Side-chain swaps in a minibinder against a DUF2441 domain-containing protein

The target was a DUF2441 domain-containing protein from Enterobacteriaceae.

Target sequence: MTTYFRVDRINAYSEGDTITLTSPEDIPSDFIQVLNMLAPGGLSPHGLVYCTNPSALAADKSVAIDLSLELFRRSFFASKPSRYQSVFAWDNLEDAQAFREKLLPEFPNCVINEVSTASDNIHRGDMSILANNTTNLVYTDILRLYWSSSTFRDDPLWEYVLPLPVTVGRRVS

Starting binder sequence: SLIDEMKEFERMVKEGEIDPDEAVLELIKLLRKFMQDDDMDDGDAEELFYIVQSIFLQIFKNR

A model of the two together, with the target as the first chain:
């Protein structure tokens, strides 16, 4: 079992908790078909925020980045874990702390916990290449790099995609 | 408009006029146009969400 460091933006979890897939409540019937196809077995906290709420796309265009990643994954990298069924973590505390520092102005309660998984199906992706400012590269090539654990940057920002369930360990910041 | 482009694309996907893998790539292209569109209001963005759900379902229900 491998230990990672997860930044918990709203301090939602405590040591001993298990983060699990859940089914959203009060879902319109026409969305249920999409949900059953997208996330058989349920959604992660990230998936609940990003793919069940029409207002999320209006409020944050980065939601479209996640959808593009899922569209591409489902077509070309189907064995990789879906971001809508996963949590995100770092393999070292220093990177987790740097990420937390960037979030503190908006999320003053954010903390870092150790997390662990028994899953062998973990993805490492460079999140720094997903920004809207990619130049003349075809955007689908950026998505392919992400799912290939590849990058064109000298200073990648490696995030780890941990499929649920994930066990929450001790708080380390 | 991007909404009109999405609706026409939805029609083409529903009628089987586009290869599913090409449809994925085209939908990603249209989502990138959305990310670059500074003039879309919240109502249009919410309408886009429902159109994208419909397209997603059409692309993958035959797989």
């Amino acid at each position: 079992m491998t230990t990672y460091f997860r930044v918990d933006r709203i301090n939602a979890y405590s040591e001993g908790d298990t983060i699990t897939l859940t089914s959203p409540e009060d879902i319109p019937s026409d969305f249920i078909q999409v949900l059953n196809m997208l996330a058989p077995g349920g959604l992660s906290p990230h998936g609940l925020v990003y793919c069940t709420n029409p207002s999320a796309l209006a409020a944050d265009k980065s939601v479209a980045i996640d959808l593009s990643l899922e569209l591409f994954r489902r077509s070309f990298f189907a064995s990789k874990p879906s971001r809508y069924q996963s949590v995100f973590a770092w393999d070292n505390l220093e990177d987790a702390q740097a990420f937390r520092e960037k979030l503190l102005p908006e999320f003053p309660n954010c903390v870092i916990n150790e997390v662990s998984t028994a899953s062998d199906n973990i993805h490492r992706g460079d999140m720094s290449i997903l920004a809207n400012n990619t130049t003349n590269l075809v955007y689908t090539d950026i998505l392919r790099l992400y799912w290939s654990s590849s990058t064109f940057r000298d200073d990648p920002l490696w995030e780890y995609v941990l499929p649920l369930p994930v066990t929450v360990g001790r708080r380390v910041s | 408009s991007l909404i009109d482009e999405m609706k026409e694309f939805e029609r083409m996907v529903k009628e089987g006029e586009i290869d599913p893998d090409e449809a994925v790539l085209e939908l990603i292209k249209l989502l990138r146009k959305f990310m670059q569109d500074d003039d879309m209001d919240d109502g249009d963005a919410e309408e886009l969400f429902y159109i994208v759900q419909s397209i997603f379902l059409q692309i993958f229900k035959n797989r």

All structures and binding outcomes described here were predicted by computer, and none was measured.

Round 1 made the binder swaps F34Y/D38S and left predicted binding essentially unchanged. In helix 2, Y34 kept the ring against target L57, K61 and A64, but traded a backbone hydrogen bond with target K61 for a bond to the backbone of target L57. Binder loop residue 38 only grazed the target in either form. The starting design was retained.

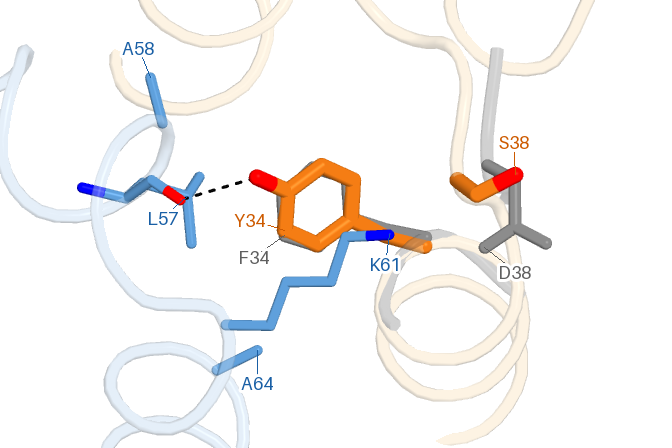
F34Y/D38S beside target L57, A58, K61 and A64, with old side chains gray, new ones orange and target residues blue. In every panel, a dashed line is a polar contact in that particular model; the text follows the consensus of the predictions, so the two can differ.

Round 2, F49K/R63H, gave a large predicted loss. In helix 3, F49 had covered target C51, N53, P54 and L57, whereas lysine made only a hydrogen bond to the P54 backbone. Nearby binder residues also lost packing on target P54 and A58. Since binder R63 had hardly reached the target, removal of the ring was the likelier cause.

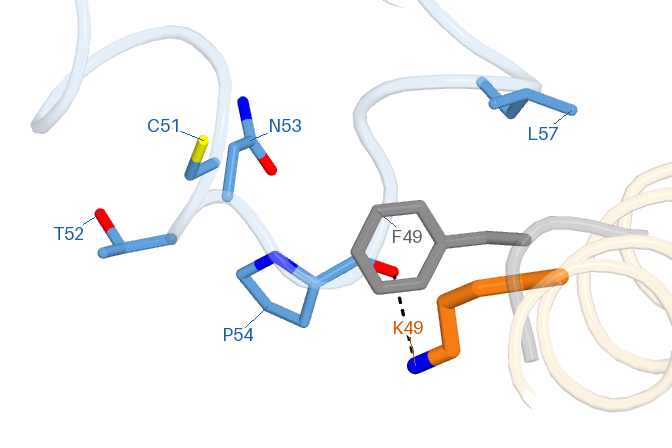
F49K with target C51, T52, N53, P54 and L57.

In round 3, Y50A/L57Q brought a predicted loss. Alanine gave up the tyrosine's contact with target P54, while glutamine hydrogen-bonded to target Q33 and lay against V34 and M37. Binder E46 also slipped off target P54, so the new bond may have been outweighed by thinner packing around that proline.

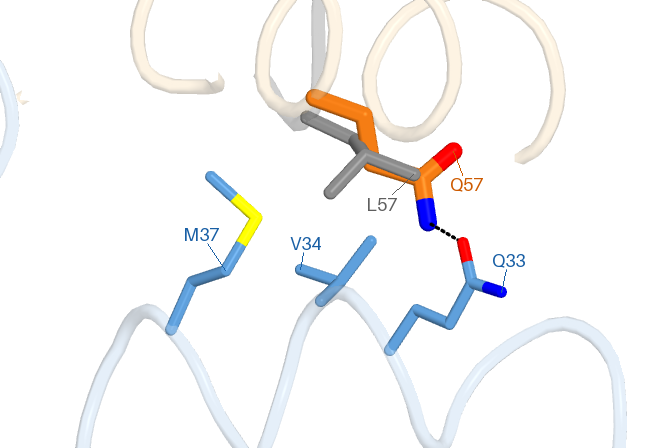
L57Q with target Q33, V34 and M37.

A predicted loss also followed D38S/A45M in round 4. Methionine reached target L57 in addition to A58, but binder D42 left A58 and binder F34 lost its backbone hydrogen bond to target K61. S38 remained peripheral, as in round 1, which suggested that the long methionine had unsettled its neighbours.

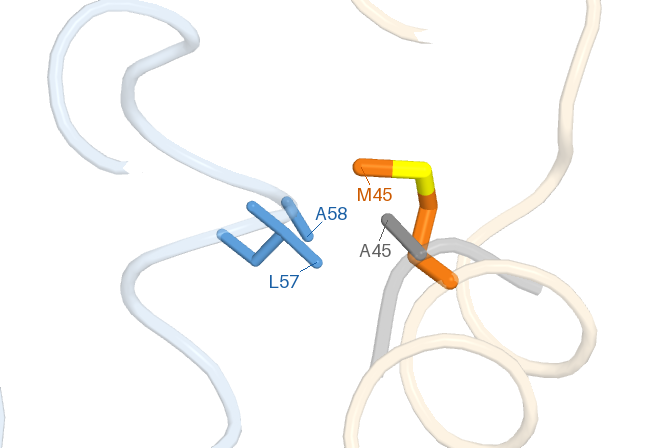
A45M with target L57 and A58.

Round 5 tested A45I/L57Y and produced a predicted gain. Like methionine, I45 spanned target L57 and A58, but with a shorter, branched side chain. Binder Y57 added target V34 to the leucine's contacts with Q33 and M37, and binder F49 picked up target T52. Either swap could have helped by burying more nonpolar surface. Both were carried forward in the best design so far.

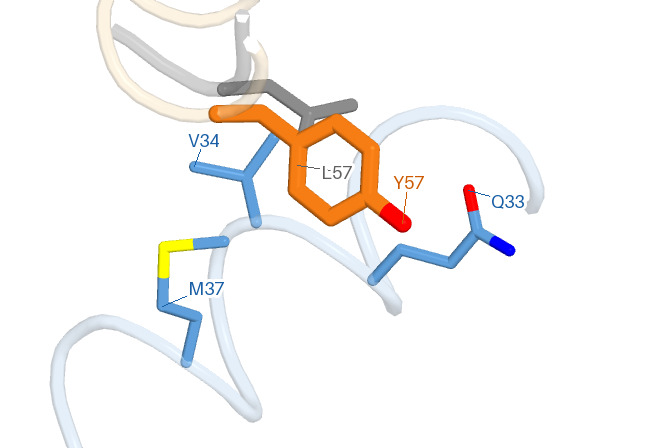
L57Y with target Q33, V34 and M37.

Against that design, L31F/M35R in round 6 showed a large predicted loss. The new phenylalanine touched target A64 as well as L67, while arginine kept target A64 but lost I65. Added bulk and a charge probably fitted poorly against this nonpolar stretch of target helix.

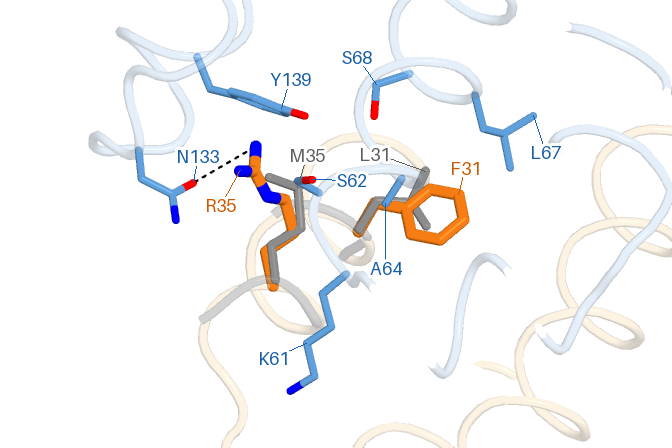
L31F/M35R with target residues including K61, A64, L67, S68 and Y139.

Round 7, I28F/F56L, likewise ended in a large predicted loss. F28 retained most of the isoleucine's partners, including target L71, F72 and L143, but lost Y139, and binder V24 and L25 drew away from target S75, F72 and F76. Binder L56 held only target L71, giving up L38 and R74. The pair may have overfilled one site and underfilled the other.

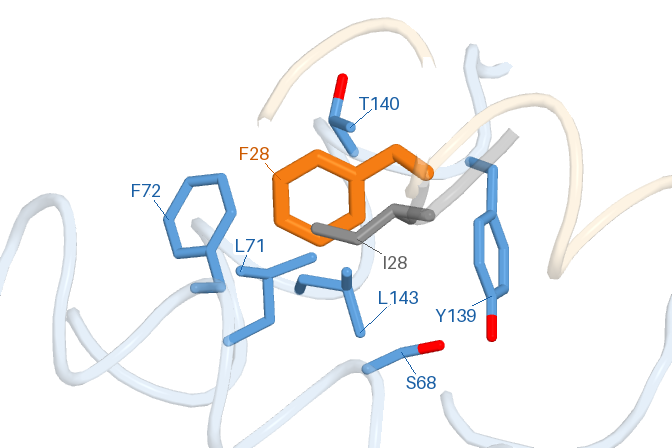
I28F with target S68, L71, F72, Y139, T140 and L143.

V24T/M35I/V52I in round 8 made no appreciable difference to the prediction and was not kept. T24 stayed on target L71 and used its hydroxyl to hydrogen-bond with target S75. I35 preserved the methionine's contacts with target A64 and I65, while I52 only brushed target L67, where valine had packed. Together these conservative swaps appeared to be tolerated.

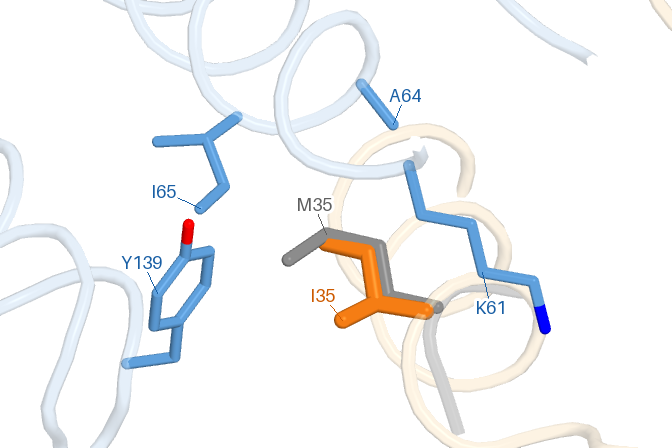
M35I with target K61, A64, I65 and Y139.

Round 9 introduced D42W/Y57I, with a large predicted loss. Tryptophan extended from target A58 onto P54 and S55, and binder Y50 lost its contact with P54. Isoleucine met the same target residues as tyrosine, Q33, V34 and M37. The contacts did not readily explain a loss of this size.

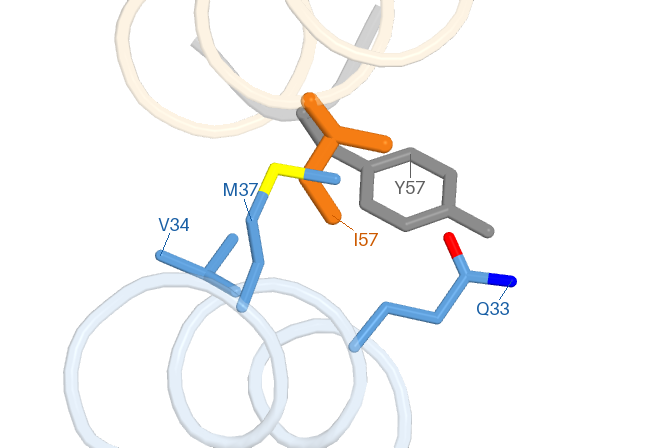
Y57I with target Q33, V34 and M37.

For I45L/Y57V in round 10, the result was a predicted loss. Leucine no longer reached target L57, valine no longer reached target Q33, and binder F60 left target M37. A new salt bridge between binder D38 and target K61 apparently could not offset the reduced packing along helix 3.

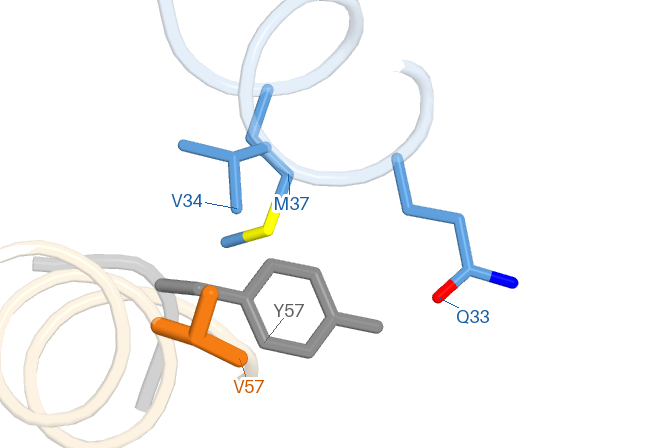
Y57V with target Q33, V34 and M37.

Round 11 combined F49H/Q53F/F56M for a predicted gain. Binder Q53 had touched target F31 and V34, and phenylalanine added L38, C51 and L67, a hydrophobic patch well suited to an aromatic ring. H49 covered less of the target than F49, but unlike the earlier lysine it kept a ring on target C51 and P54, and it hydrogen-bonded to the C51 backbone. M56 held target L38 and L71 while releasing R74. Fuller packing by F53 was a plausible explanation, although no swap was tested alone. All three entered the best design so far.

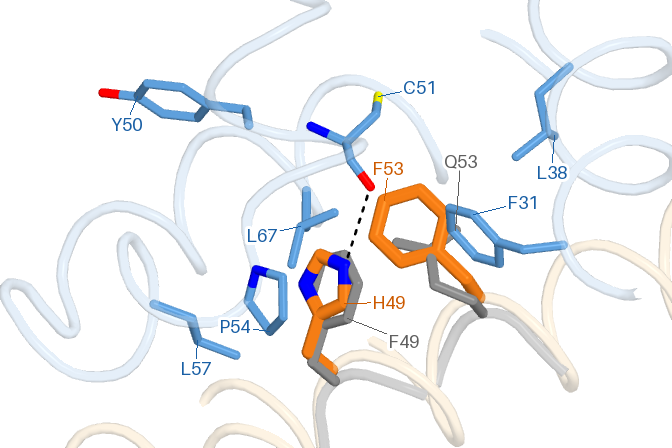
F49H/Q53F with target residues including F31, L38, C51, P54 and L67.

Relative to this new design, L31K/I45T/E46D in round 12 caused a large predicted loss. Binder L31 had only lightly touched target A64, L67, S68 and L71. Lysine hydrogen-bonded to S68 but brought a charge into mostly nonpolar surroundings. T45 lost target L57, the shorter D46 lost the hydrogen bond to target S55, and binder F34 came away from target K61 and A64. Any of these changes could have contributed.

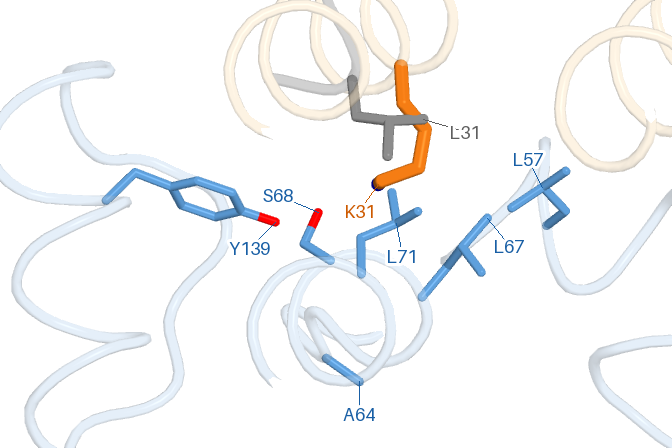
L31K with target residues including A64, L67, S68 and L71.

Round 13, L27W/L31H, also gave a large predicted loss. Tryptophan spread from target L71 onto L67 and S68, and histidine met L67 and hydrogen-bonded to S68. Further along helix 2, binder D21 lost target S75 and F76, and binder L25 lost target F72. The larger rings may have levered that end of the helix away.

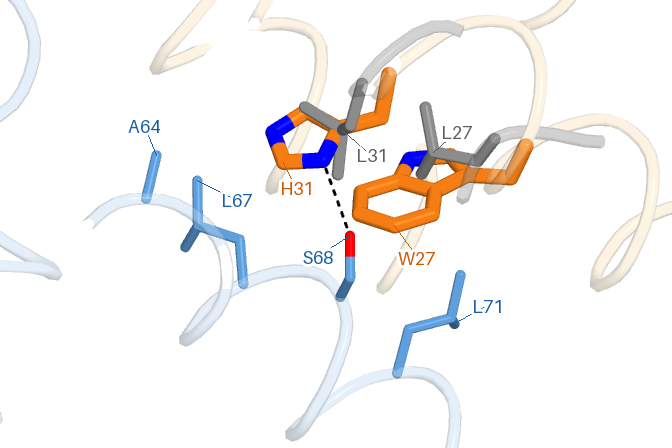
L27W/L31H with target A64, L67, S68 and L71.

With P20E/M35I in round 14, predicted binding stayed about level, and the swaps were not retained. Neither proline nor glutamate at binder position 20 made lasting contact with the target. I35 kept target A64 but lost I65, again suggesting that isoleucine was an acceptable substitute for methionine.

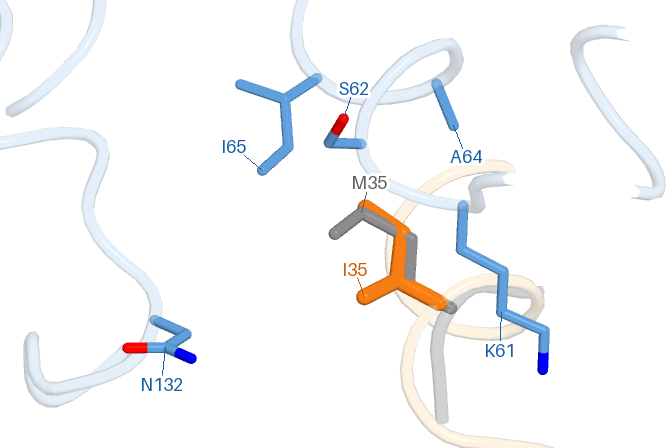
M35I with target K61, S62, A64, I65 and N132.

Round 15 tried Y57Q/F60H/R63L, which was predicted to be roughly neutral and was not carried forward. Glutamine lost the tyrosine's packing and hydrogen bond with target Q33 but kept V34 and M37. H60 lay on target M37 and L38 and hydrogen-bonded to R74, where phenylalanine had packed, while L63 made no stable contact. This end of the interface seemed able to accept neutral polar side chains.

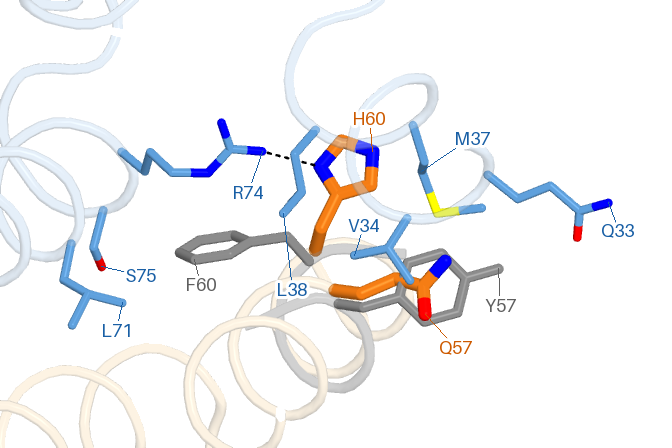
Y57Q/F60H with target residues including Q33, V34, M37, L38 and R74.

D21N/L27R/F60Y in round 16 led to a large predicted loss. The variant could not be placed reliably on the target, so its contacts were unknown. Previously, binder D21 had hydrogen-bonded to target S75, binder L27 had rested on target L71, and binder F60 on target M37 and R74. An arginine facing the nonpolar L71 was one possible cause.

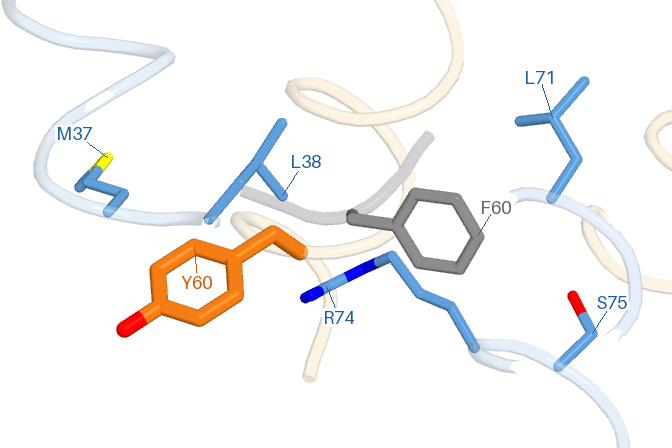
F60Y with target M37, L38, L71, R74 and S75.

In round 17, L27R/I45N produced a large predicted loss, again without a dependable bound arrangement. Both swaps put polar groups where aliphatic side chains had met target leucines, L71 for binder L27 and L57 for binder I45. The recurrence of L27R cast suspicion on it without isolating its effect.

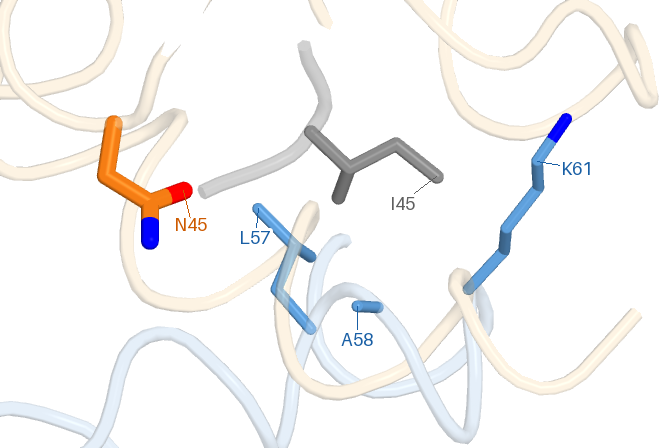
I45N, with the variant overlaid on the earlier design's pose, beside target L57, A58 and K61.

Round 18 made L25I/L31V/F34V and returned a predicted loss. I25 added target T140 to F72 and F76, and V31 settled on target A64 and L67. Binder V34, however, kept only target L57, losing the packing on K61 and A64 and the backbone hydrogen bond to K61. Binder M35 also shifted from target I65 to K61. Removal of the ring was the most evident candidate for the loss.

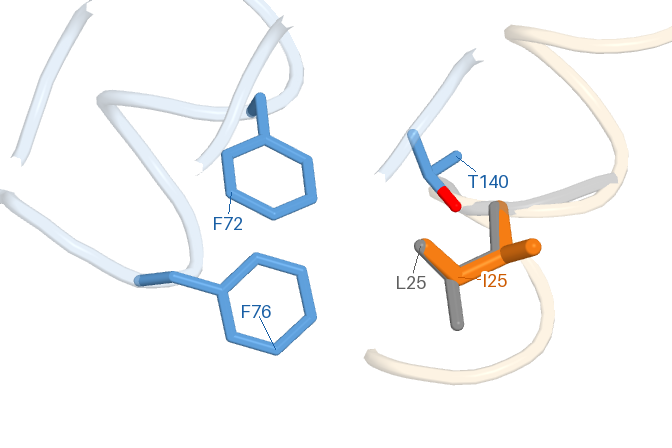
L25I with target F72, F76 and T140.

The best design overall came from round 11. It carried A45I/F49H/Q53F/F56M/L57Y, all in helix 3, and showed a large predicted gain over the start, with a confidently modelled interface.

Final binder sequence: SLIDEMKEFERMVKEGEIDPDEAVLELIKLLRKFMQDDDMDDGDIEELHYIVFSIMYQIFKNR

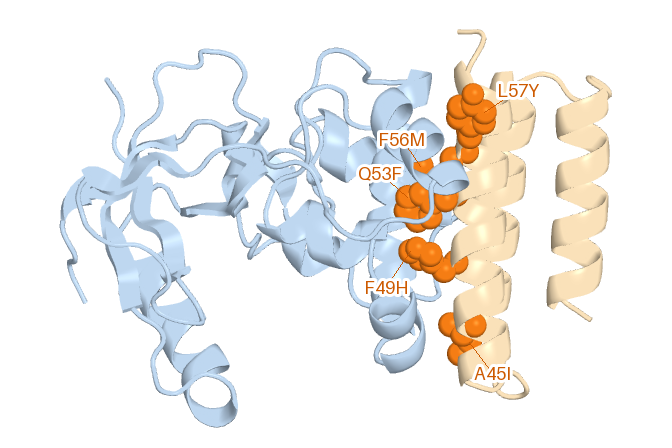
The whole final complex, with the target pale blue, the binder pale orange and side chains that differ from the start as orange spheres.

The predictions favored a binder that laid two largely nonpolar helices on this target. On binder helix 2, they favored L27 and I28 against target L71 and its neighbours, leucine at 31, an aromatic ring at 34 beside target L57 and K61, and methionine or isoleucine at 35. On helix 3, the preferred combination was isoleucine at 45 against target L57 and A58, rings at 49 and 50 over target P54, phenylalanine at 53 in the patch around target F31, L38 and L67, methionine at 56, and tyrosine at 57. Hydrogen bonds from binder D21, E46 and H49 bordered this packing, and binder positions 57 and 60 tolerated glutamine and histidine together.

Because swaps always came in groups, the cautions were also inferences. The predictions disfavored designs with positive charge at binder positions 27, 31, 35 or 49, bulky rings at 27, 28, 31 or 42, methionine, leucine or polar residues at 45, or smaller aliphatic replacements for the rings at 34, 50, 56 and 57. They generally favored preserving well-fitted nonpolar packing over adding a hydrogen bond or salt bridge at its expense.